Designing a minibinder against bacterial calpastatin

The binder covers a surface of bacterial calpastatin where helices meet loops. Exposed tryptophan, phenylalanine and proline rings lie there among serine and threonine hydroxyls and a few charged side chains.

Target sequence: MTQEPNLTRFLEAQESDYARALTEIKNGRKQSHWMWYVFPQILGLGFSETAKFYSIQNVNEANAYLGHPVLGSRLREISQALLAIDGKTAHQILGSPDDVKLSSCMTLFGALTPTDPVFQAVLDKYYAGVPDPRTLAILKNGQQTP

Starting binder, 77 residues: SNIDLDKLKIFLKKQIKYLKKLAKKFPKNKPEIDSIIDYLGETAISIIENGILENEEEAKEKIKEIFELIEKLEKMQ

This is the structural model for those sequences.
């Protein structure tokens, strides 16, 4: 029996917050606290206890998240909503540090095989196509570790 | 026109440590406090690693924003 990643923390947090997050992104301005679990980062980047709790632990969990019928669908949907915003920077939409967290999230999920082109499209639109080097370094070290 | 990066790093580490204690003390405010912790941690790393010293006015603005956020939190006590 293969052991599956446990994604319950993301489903529970998003149960009440995802619709609000999607609405705020569609309106072009984040106004409440949902970044940690709607655009999760790879483990090792966040400083707060909340950031550590909602960190993606490794590539296996990232693949499970993107392949999840609810969580993967939501990540694609809200990333597509970011592409529809005209005339704003990531900083104007999200503020700091959430603009940095978005780059980290798009880099993580954009690095998966298979993945969705929407993640690189967000990097292209808001970050001149430049991925987060901290996320890439963590992914490279995880691949090198026996 | 020099910003002391070692003093800034020490200051930011002290504020993060204090804010972590505050988040435990006031769980209702934990989401806002943890957002500020992540701001300080990620902003401090960016300033140090990207050589923000070449843009002194931007560094001063960021330092001012950090002080204002800390003052806001202290009024919550």

The binder meets this surface mainly through its second helix. Each mutant is made from the best design so far, called the template, and compared with it. All structures, and all verdicts on whether binding rises, falls or holds, are computed rather than measured.

1. In helix 2, Glu32 grazes target His33, Ser35 rests on target Trp36, Asp34 hydrogen-bonds to target Thr50, and Asp38 bonds to target Trp36, Phe47, Ser48 and Lys101. Does E32G/D34N/S35E/D38L bring about stronger binding than the template's? No, predicted binding weakens greatly, and no reliable pose emerges. Leucine cannot make Asp38's polar bonds, a plausible cause, though any of the substitutions may contribute.

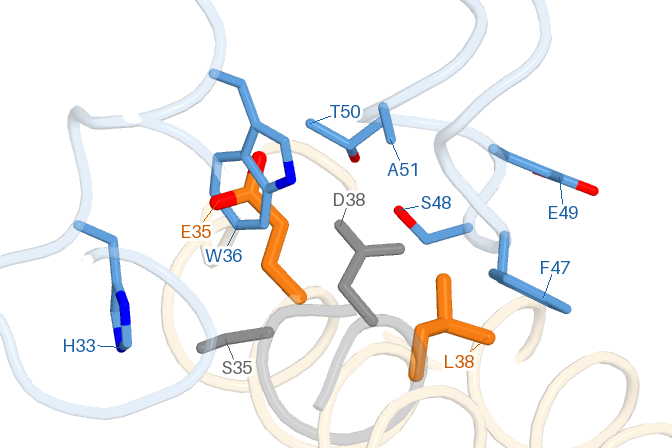
D38L and S35E are overlaid on the template's pose near target His33, Trp36 and Ser48, with old side chains gray, new ones orange and target residues blue. Each close-up shows one of several predicted models, with close polar atoms joined by dashes; the text follows the consensus of the predictions, so the two can differ.

2. Asp38 forms a salt bridge with target Lys101, and Gly41 just reaches target Phe47. How does D38E/G41N change binding? It erodes predicted binding. Asn41 lies against that phenylalanine and Glu38 keeps the bridge, but the hydrogen bonds to the target backbone at Phe47 and Ser48 disappear. Glutamate may be too long for the site, and it also nears the like charge of target Asp98.

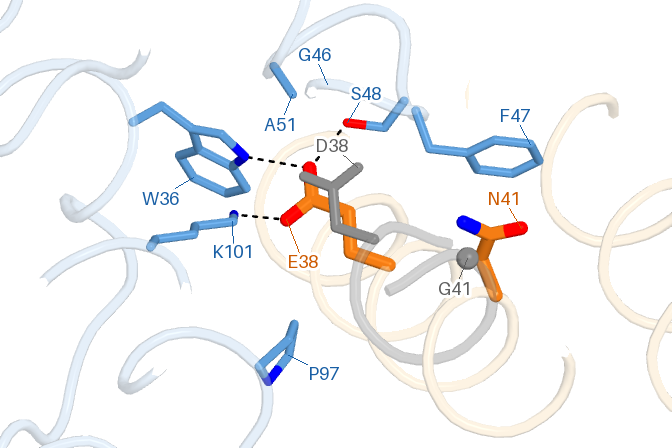
D38E and G41N are shown with target Trp36, Phe47, Ser48 and Lys101.

3. Ile37 in helix 2 sits against target Phe47 and Ser48. Does I37Y damage the interface? Yes, binding is predicted to suffer. Tyr37 touches the same residues, but binder Lys20 loses its hydrogen bond to the target backbone, and binder Glu42 switches from target Lys101 to Arg134. The bulky ring probably disturbs the fit against the loop.

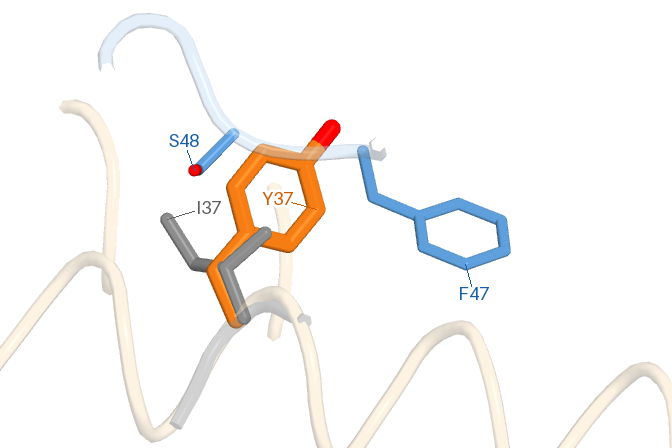
I37Y is shown beside target Phe47 and Ser48.

4. Lys30, early in helix 2, forms a salt bridge with target Glu49. What is the effect of K30I on binding? It is predicted to be positive, and this mutant becomes the template. Ile30 makes no lasting target contact, while binder Asn29 gains a hydrogen bond to target Thr50 and binder Glu42 trades target Lys101 for Arg134. The old bridge seems dispensable, but the contacts do not clearly explain the gain.

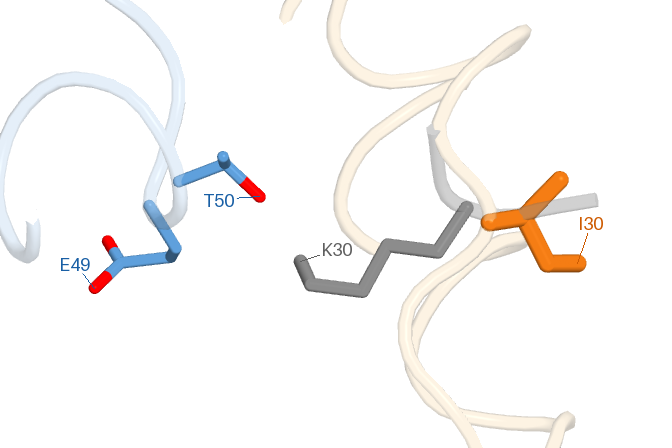
K30I is shown with target Glu49 and Thr50.

5. Asp34 and Asp38 hydrogen-bond to the target around Ser48 and Thr50, while Gly41 and Ile45, farther along helix 2, border target Phe47. What would you anticipate from D34T/D38S/G41I/I45L? A steep decline in predicted binding follows, with no dependable pose. Threonine and serine probably cannot replace the two carboxylates, although the other substitutions may share the blame.

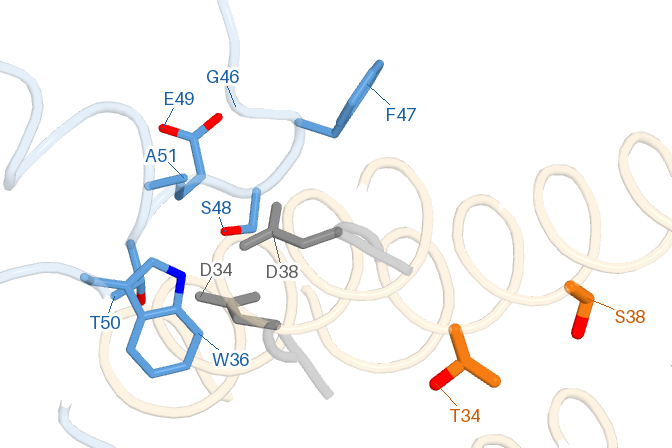
D38S and D34T are overlaid on the template's pose near target Trp36, Ser48 and Thr50.

6. Lys20 in helix 1 and Ile37, Asp38 and Ile45 in helix 2 all contact target Phe47. Does K20I/I37L/D38P/I45V strengthen binding? No, modelled binding is far weaker, and the binder cannot be placed with confidence. Proline is the likeliest culprit, since it removes Asp38's carboxylate and tends to break helices.

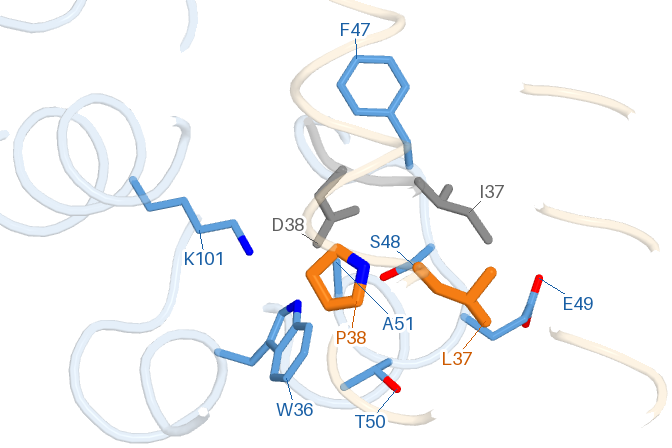
D38P and I37L are overlaid on the template's pose near target Trp36, Phe47, Ser48 and Lys101.

7. Pro31, Glu32 and Ser35 cover the target's His33 and Trp36 patch, while Lys60 in helix 3 has no regular target partner. How does P31F/E32I/S35E/K60I change binding? It sharply erodes predicted binding. Phe31 meets target Trp36 and Thr50, and Glu35 bonds to target Lys30 and His33 but approaches target Asp98. Charge repulsion, along with binder Asn29 and Asp34 losing contacts, may outweigh the additions.

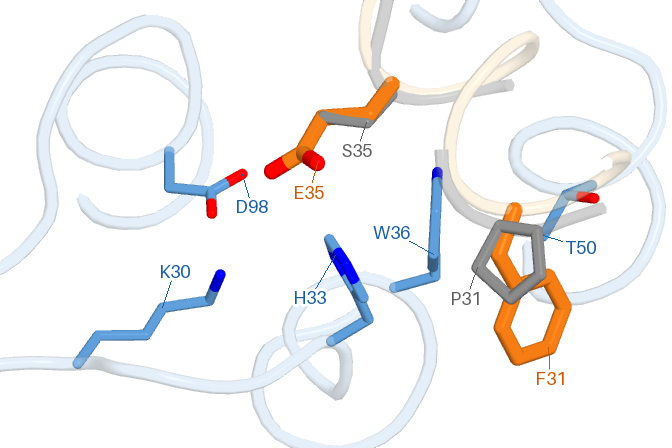
S35E and P31F are shown with target Lys30, His33, Trp36, Thr50 and Asp98.

8. Pro31 leans on target His33 and Trp36, and Ile45 on target Phe47. Does P31K/I45F damage the interface? No, it is predicted to benefit binding, and both substitutions enter the template. Lys31 keeps proline's contacts and adds a salt bridge to target Asp17 and a hydrogen bond to target Tyr37. Phe45 lies against target Arg134. Lysine's reach to new polar partners is an attractive explanation, but neither substitution is tested alone.

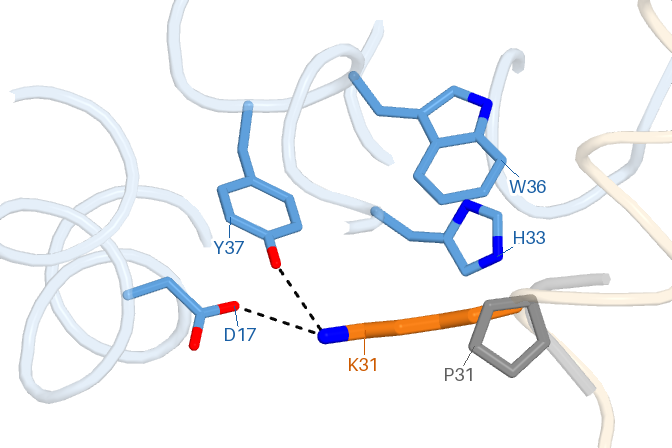
P31K is shown with target Asp17, His33, Trp36 and Tyr37.

9. Ile37 still rests on target Phe47 and Ser48. What is the effect of I37V? The computed effect on binding is negative. Valine keeps the same partners, so the contacts offer no clear reason. Since tyrosine also falls short, isoleucine's intermediate size may fill this space better than either.

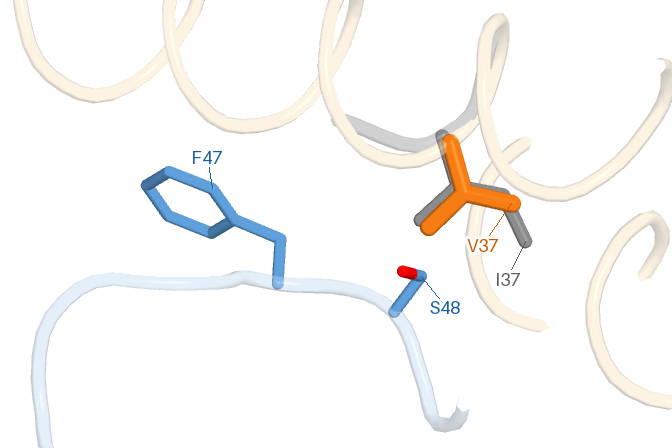
I37V is shown beside target Phe47 and Ser48.

10. Glu57 in helix 3 has no persistent contact with the target. What would you expect from E57K? Essentially no change in binding is predicted, and the template stays. Lys57 also finds no partner, which probably explains why the charge reversal is tolerated.

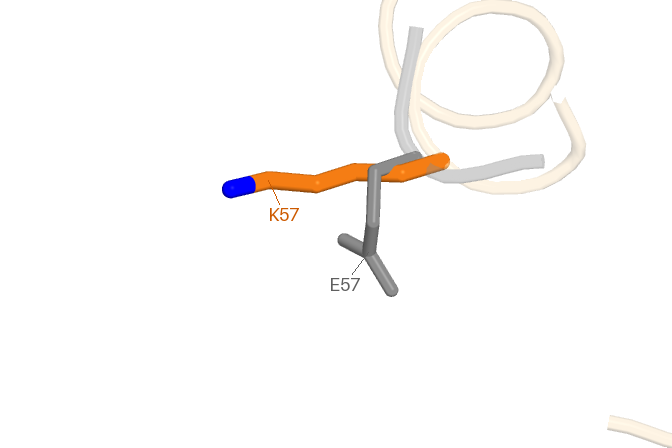
E57K is shown with no target residue close enough to draw.

11. Glu42 touches target Pro97 and Val100 and pairs with target Arg134. Gln15, Ser46 and Ala59, in binder helices 1, 2 and 3, make no stable target contact. Does Q15L/E42Y/S46V/A59L bring about stronger binding? Yes, stronger binding is predicted, and all four substitutions are carried forward. Tyr42 gives up the salt bridge but covers target Pro97 and Val100, while binder Lys31 and Phe45 gain packing against target Tyr37 and Phe47, respectively. A ring plausibly suits the nonpolar patch, though the other three substitutions could help through the binder's fold.

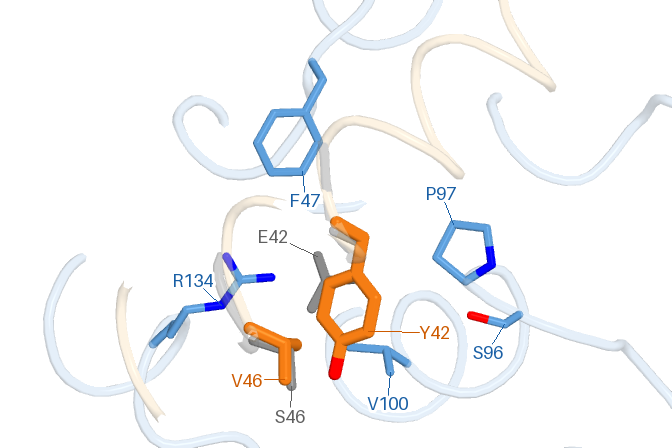
E42Y and S46V are shown with target Phe47, Pro97, Val100 and Arg134.

12. Asp34 hydrogen-bonds to the side chain and backbone of target Thr50, and Tyr42 covers target Pro97 and Val100. How does D34V/Y42D change binding? It severely erodes modelled binding. Val34 touches target Trp36 and Thr50 without hydrogen bonding, Asp42 retains only the proline, and binder Ile37 leaves the target loop. Both positions appear to receive chemistry that mismatches their surroundings.

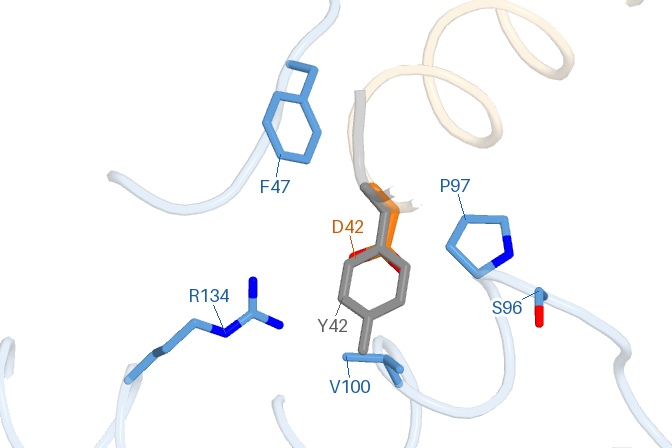
Y42D is shown with target Ser96, Pro97, Val100 and Arg134.

13. Phe45 nestles against target Phe47 and Arg134. Does F45W damage the interface? No, binding is expected to hold, and the template keeps phenylalanine. Trp45 has the same partners, suggesting that there is room for a larger ring but no reward for it.

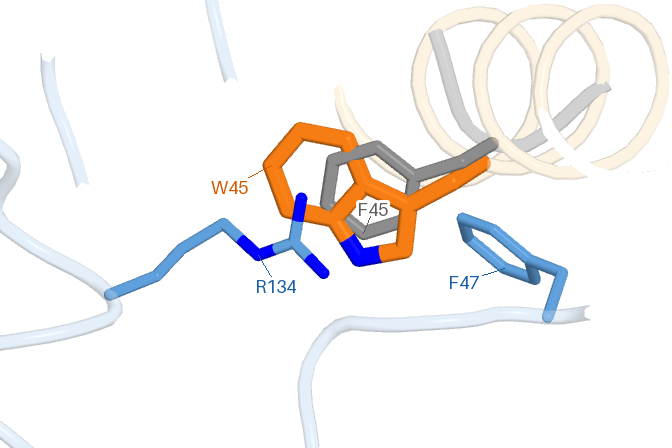
F45W is shown with target Phe47 and Arg134.

14. Asp38 links target Trp36, Phe47, Ser48 and Lys101, while Tyr42 lies over target Pro97 and Val100. What is the effect of D38N/Y42N? It is strongly negative for predicted binding. Asn38 still bonds to the target loop but loses target Trp36 and Lys101, and Asn42 loses target Val100. Because asparagine nearly matches aspartate in shape, the charge at position 38 probably matters, though the missing ring may also count.

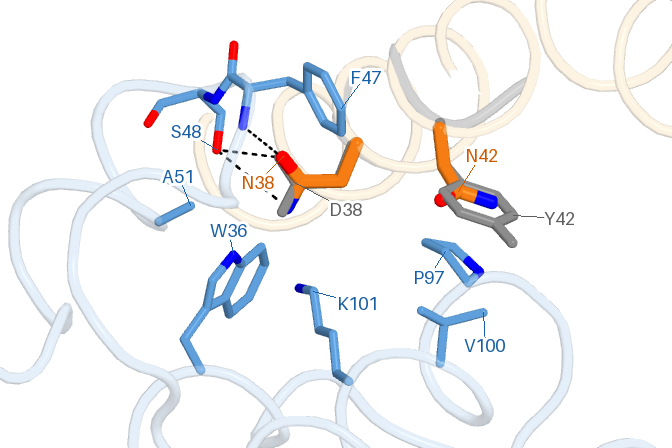
D38N and Y42N are shown with target Trp36, Ser48, Pro97, Val100 and Lys101.

15. Lys20 skims target Phe47, Lys31 pairs with target Asp17, Asp38 holds its polar network, and Tyr39 rests on target Ser96 and Pro97. What would you anticipate from K20D/K31F/D38Y/Y39L? A large decline in binding is computed. The binder shifts, with Tyr38 moving onto target Pro97 and Val100 and Asp34 abandoning target Thr50 for some of Asp38's former partners. Phe31 loses lysine's polar bonds, Leu39 disengages, and Asp20 nears the like-charged target Glu49. Tyrosine probably cannot fit the aspartate's site, but several losses coincide.

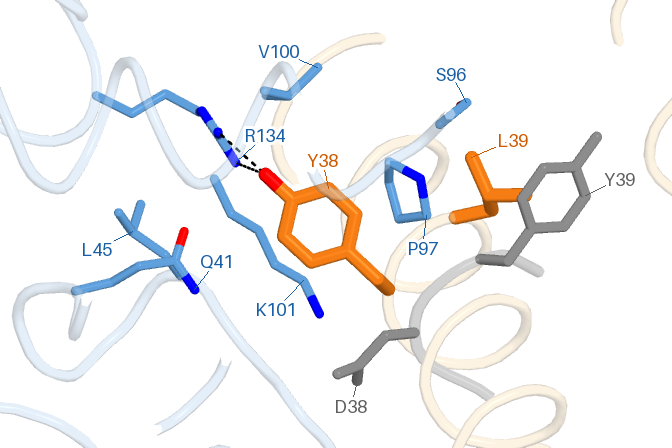
D38Y and Y39L are shown with target Ser96, Pro97, Val100, Lys101 and Arg134.

16. Phe45 presents its ring to target Phe47 and Arg134. Does F45L bring about stronger binding? No; predicted binding matches that of the template, which is retained. Leu45 keeps both partners, binder Glu49 gains a salt bridge to target Arg134, and binder Glu58 loses a hydrogen bond to target His91. An aromatic ring seems unnecessary at position 45.

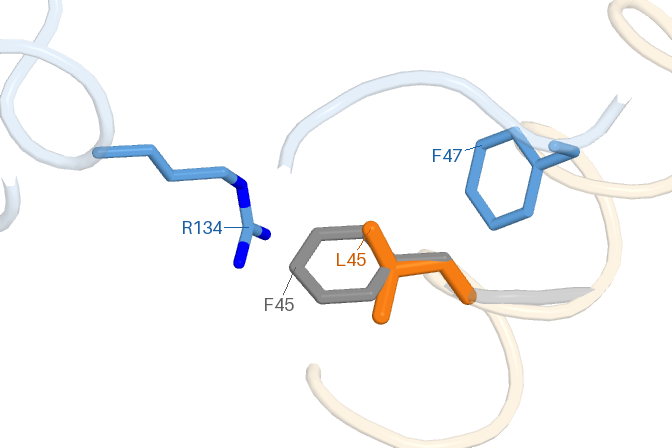
F45L is shown with target Phe47 and Arg134.

17. Gly41 lies just within reach of target Phe47, which Phe45 also contacts. How does G41I/F45Y change binding? It lowers predicted binding. Ile41 now presses on that phenylalanine, while binder Ile37, Asp38 and Tyr45 all lose contact with it. Bulk at position 41 may push the loop away, as could also be true of the earlier asparagine, but neither is tested alone.

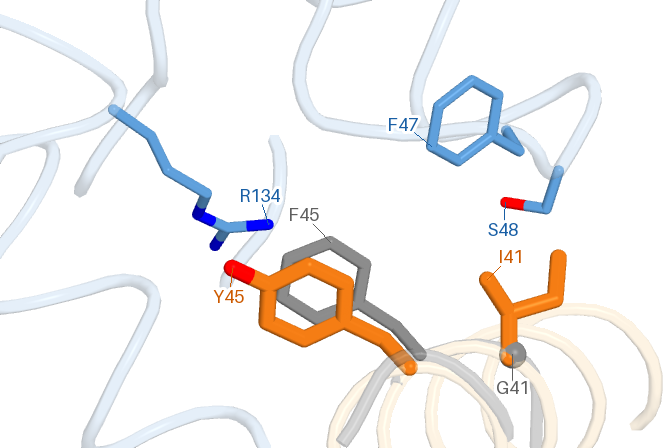
F45Y and G41I are shown with target Phe47, Ser48 and Arg134.

18. Lys20 and Glu32 only brush target Phe47 and His33, respectively. Does K20F/E32R damage the interface? No, modelled binding holds, and the template is unchanged. Phe20 settles against target Ser48 and Glu49, while Arg32 remains marginal. Both positions seem to lie on a tolerant rim.

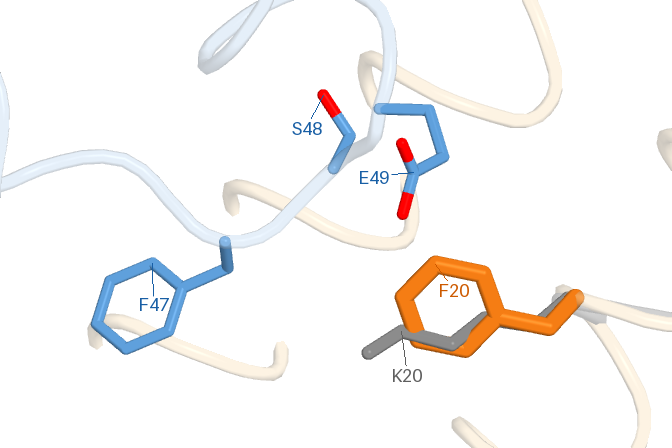
K20F is shown with target Phe47, Ser48 and Glu49.

The best design is mutant 11, which carries Q15L/K30I/P31K/E42Y/I45F/S46V/A59L. Its predicted binding is far better than the starting binder's, and its interface is modelled with confidence.

Final sequence: SNIDLDKLKIFLKKLIKYLKKLAKKFPKNIKEIDSIIDYLGYTAFVIIENGILENEEELKEKIKEIFELIEKLEKMQ

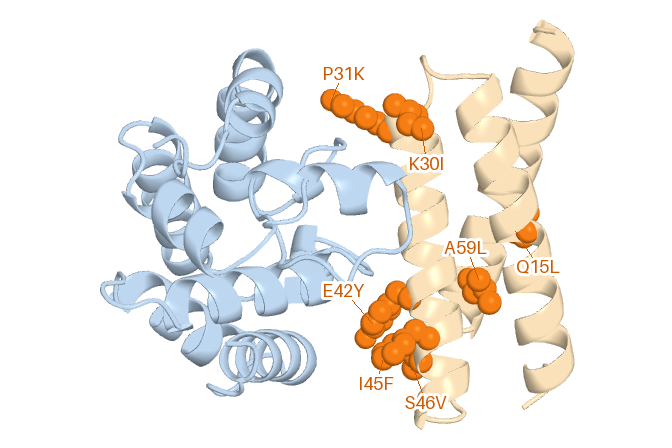
The whole final complex is shown with the target pale blue, the binder pale orange and the side chains that differ from the start as orange spheres.

The predictions favor a helix with two aspartates at the center of its binding face. Asp34 bonds to target Thr50, and Asp38 to target Trp36, Lys101 and the loop at Phe47 and Ser48. Every mutant that replaces either fares worse, although each carries other substitutions too. Beside them, isoleucine is preferred to valine or tyrosine at position 37, and position 41 is probably best left as glycine.

Around this center, the favored designs place Lys31 within reach of target Asp17 and Tyr37, and Tyr42 over target Pro97 and Val100. Position 45 takes a sizeable hydrophobic side chain against target Phe47 and Arg134, with phenylalanine, tryptophan and leucine serving about equally. Binder Ser35 on target Trp36, binder Tyr39 on target Ser96 and Pro97, and binder Glu58 at target His91 complete the interface, though their individual worth is untested. Binder positions 20, 32 and 57 tolerate some change, and the salt bridges from positions 30 and 42 are expendable.

The predictions argue against lengthening or neutralizing the central aspartates, crowding the target's Phe47 loop, putting small polar residues at binder position 42, and bringing acidic side chains close to target Asp98 or Glu49.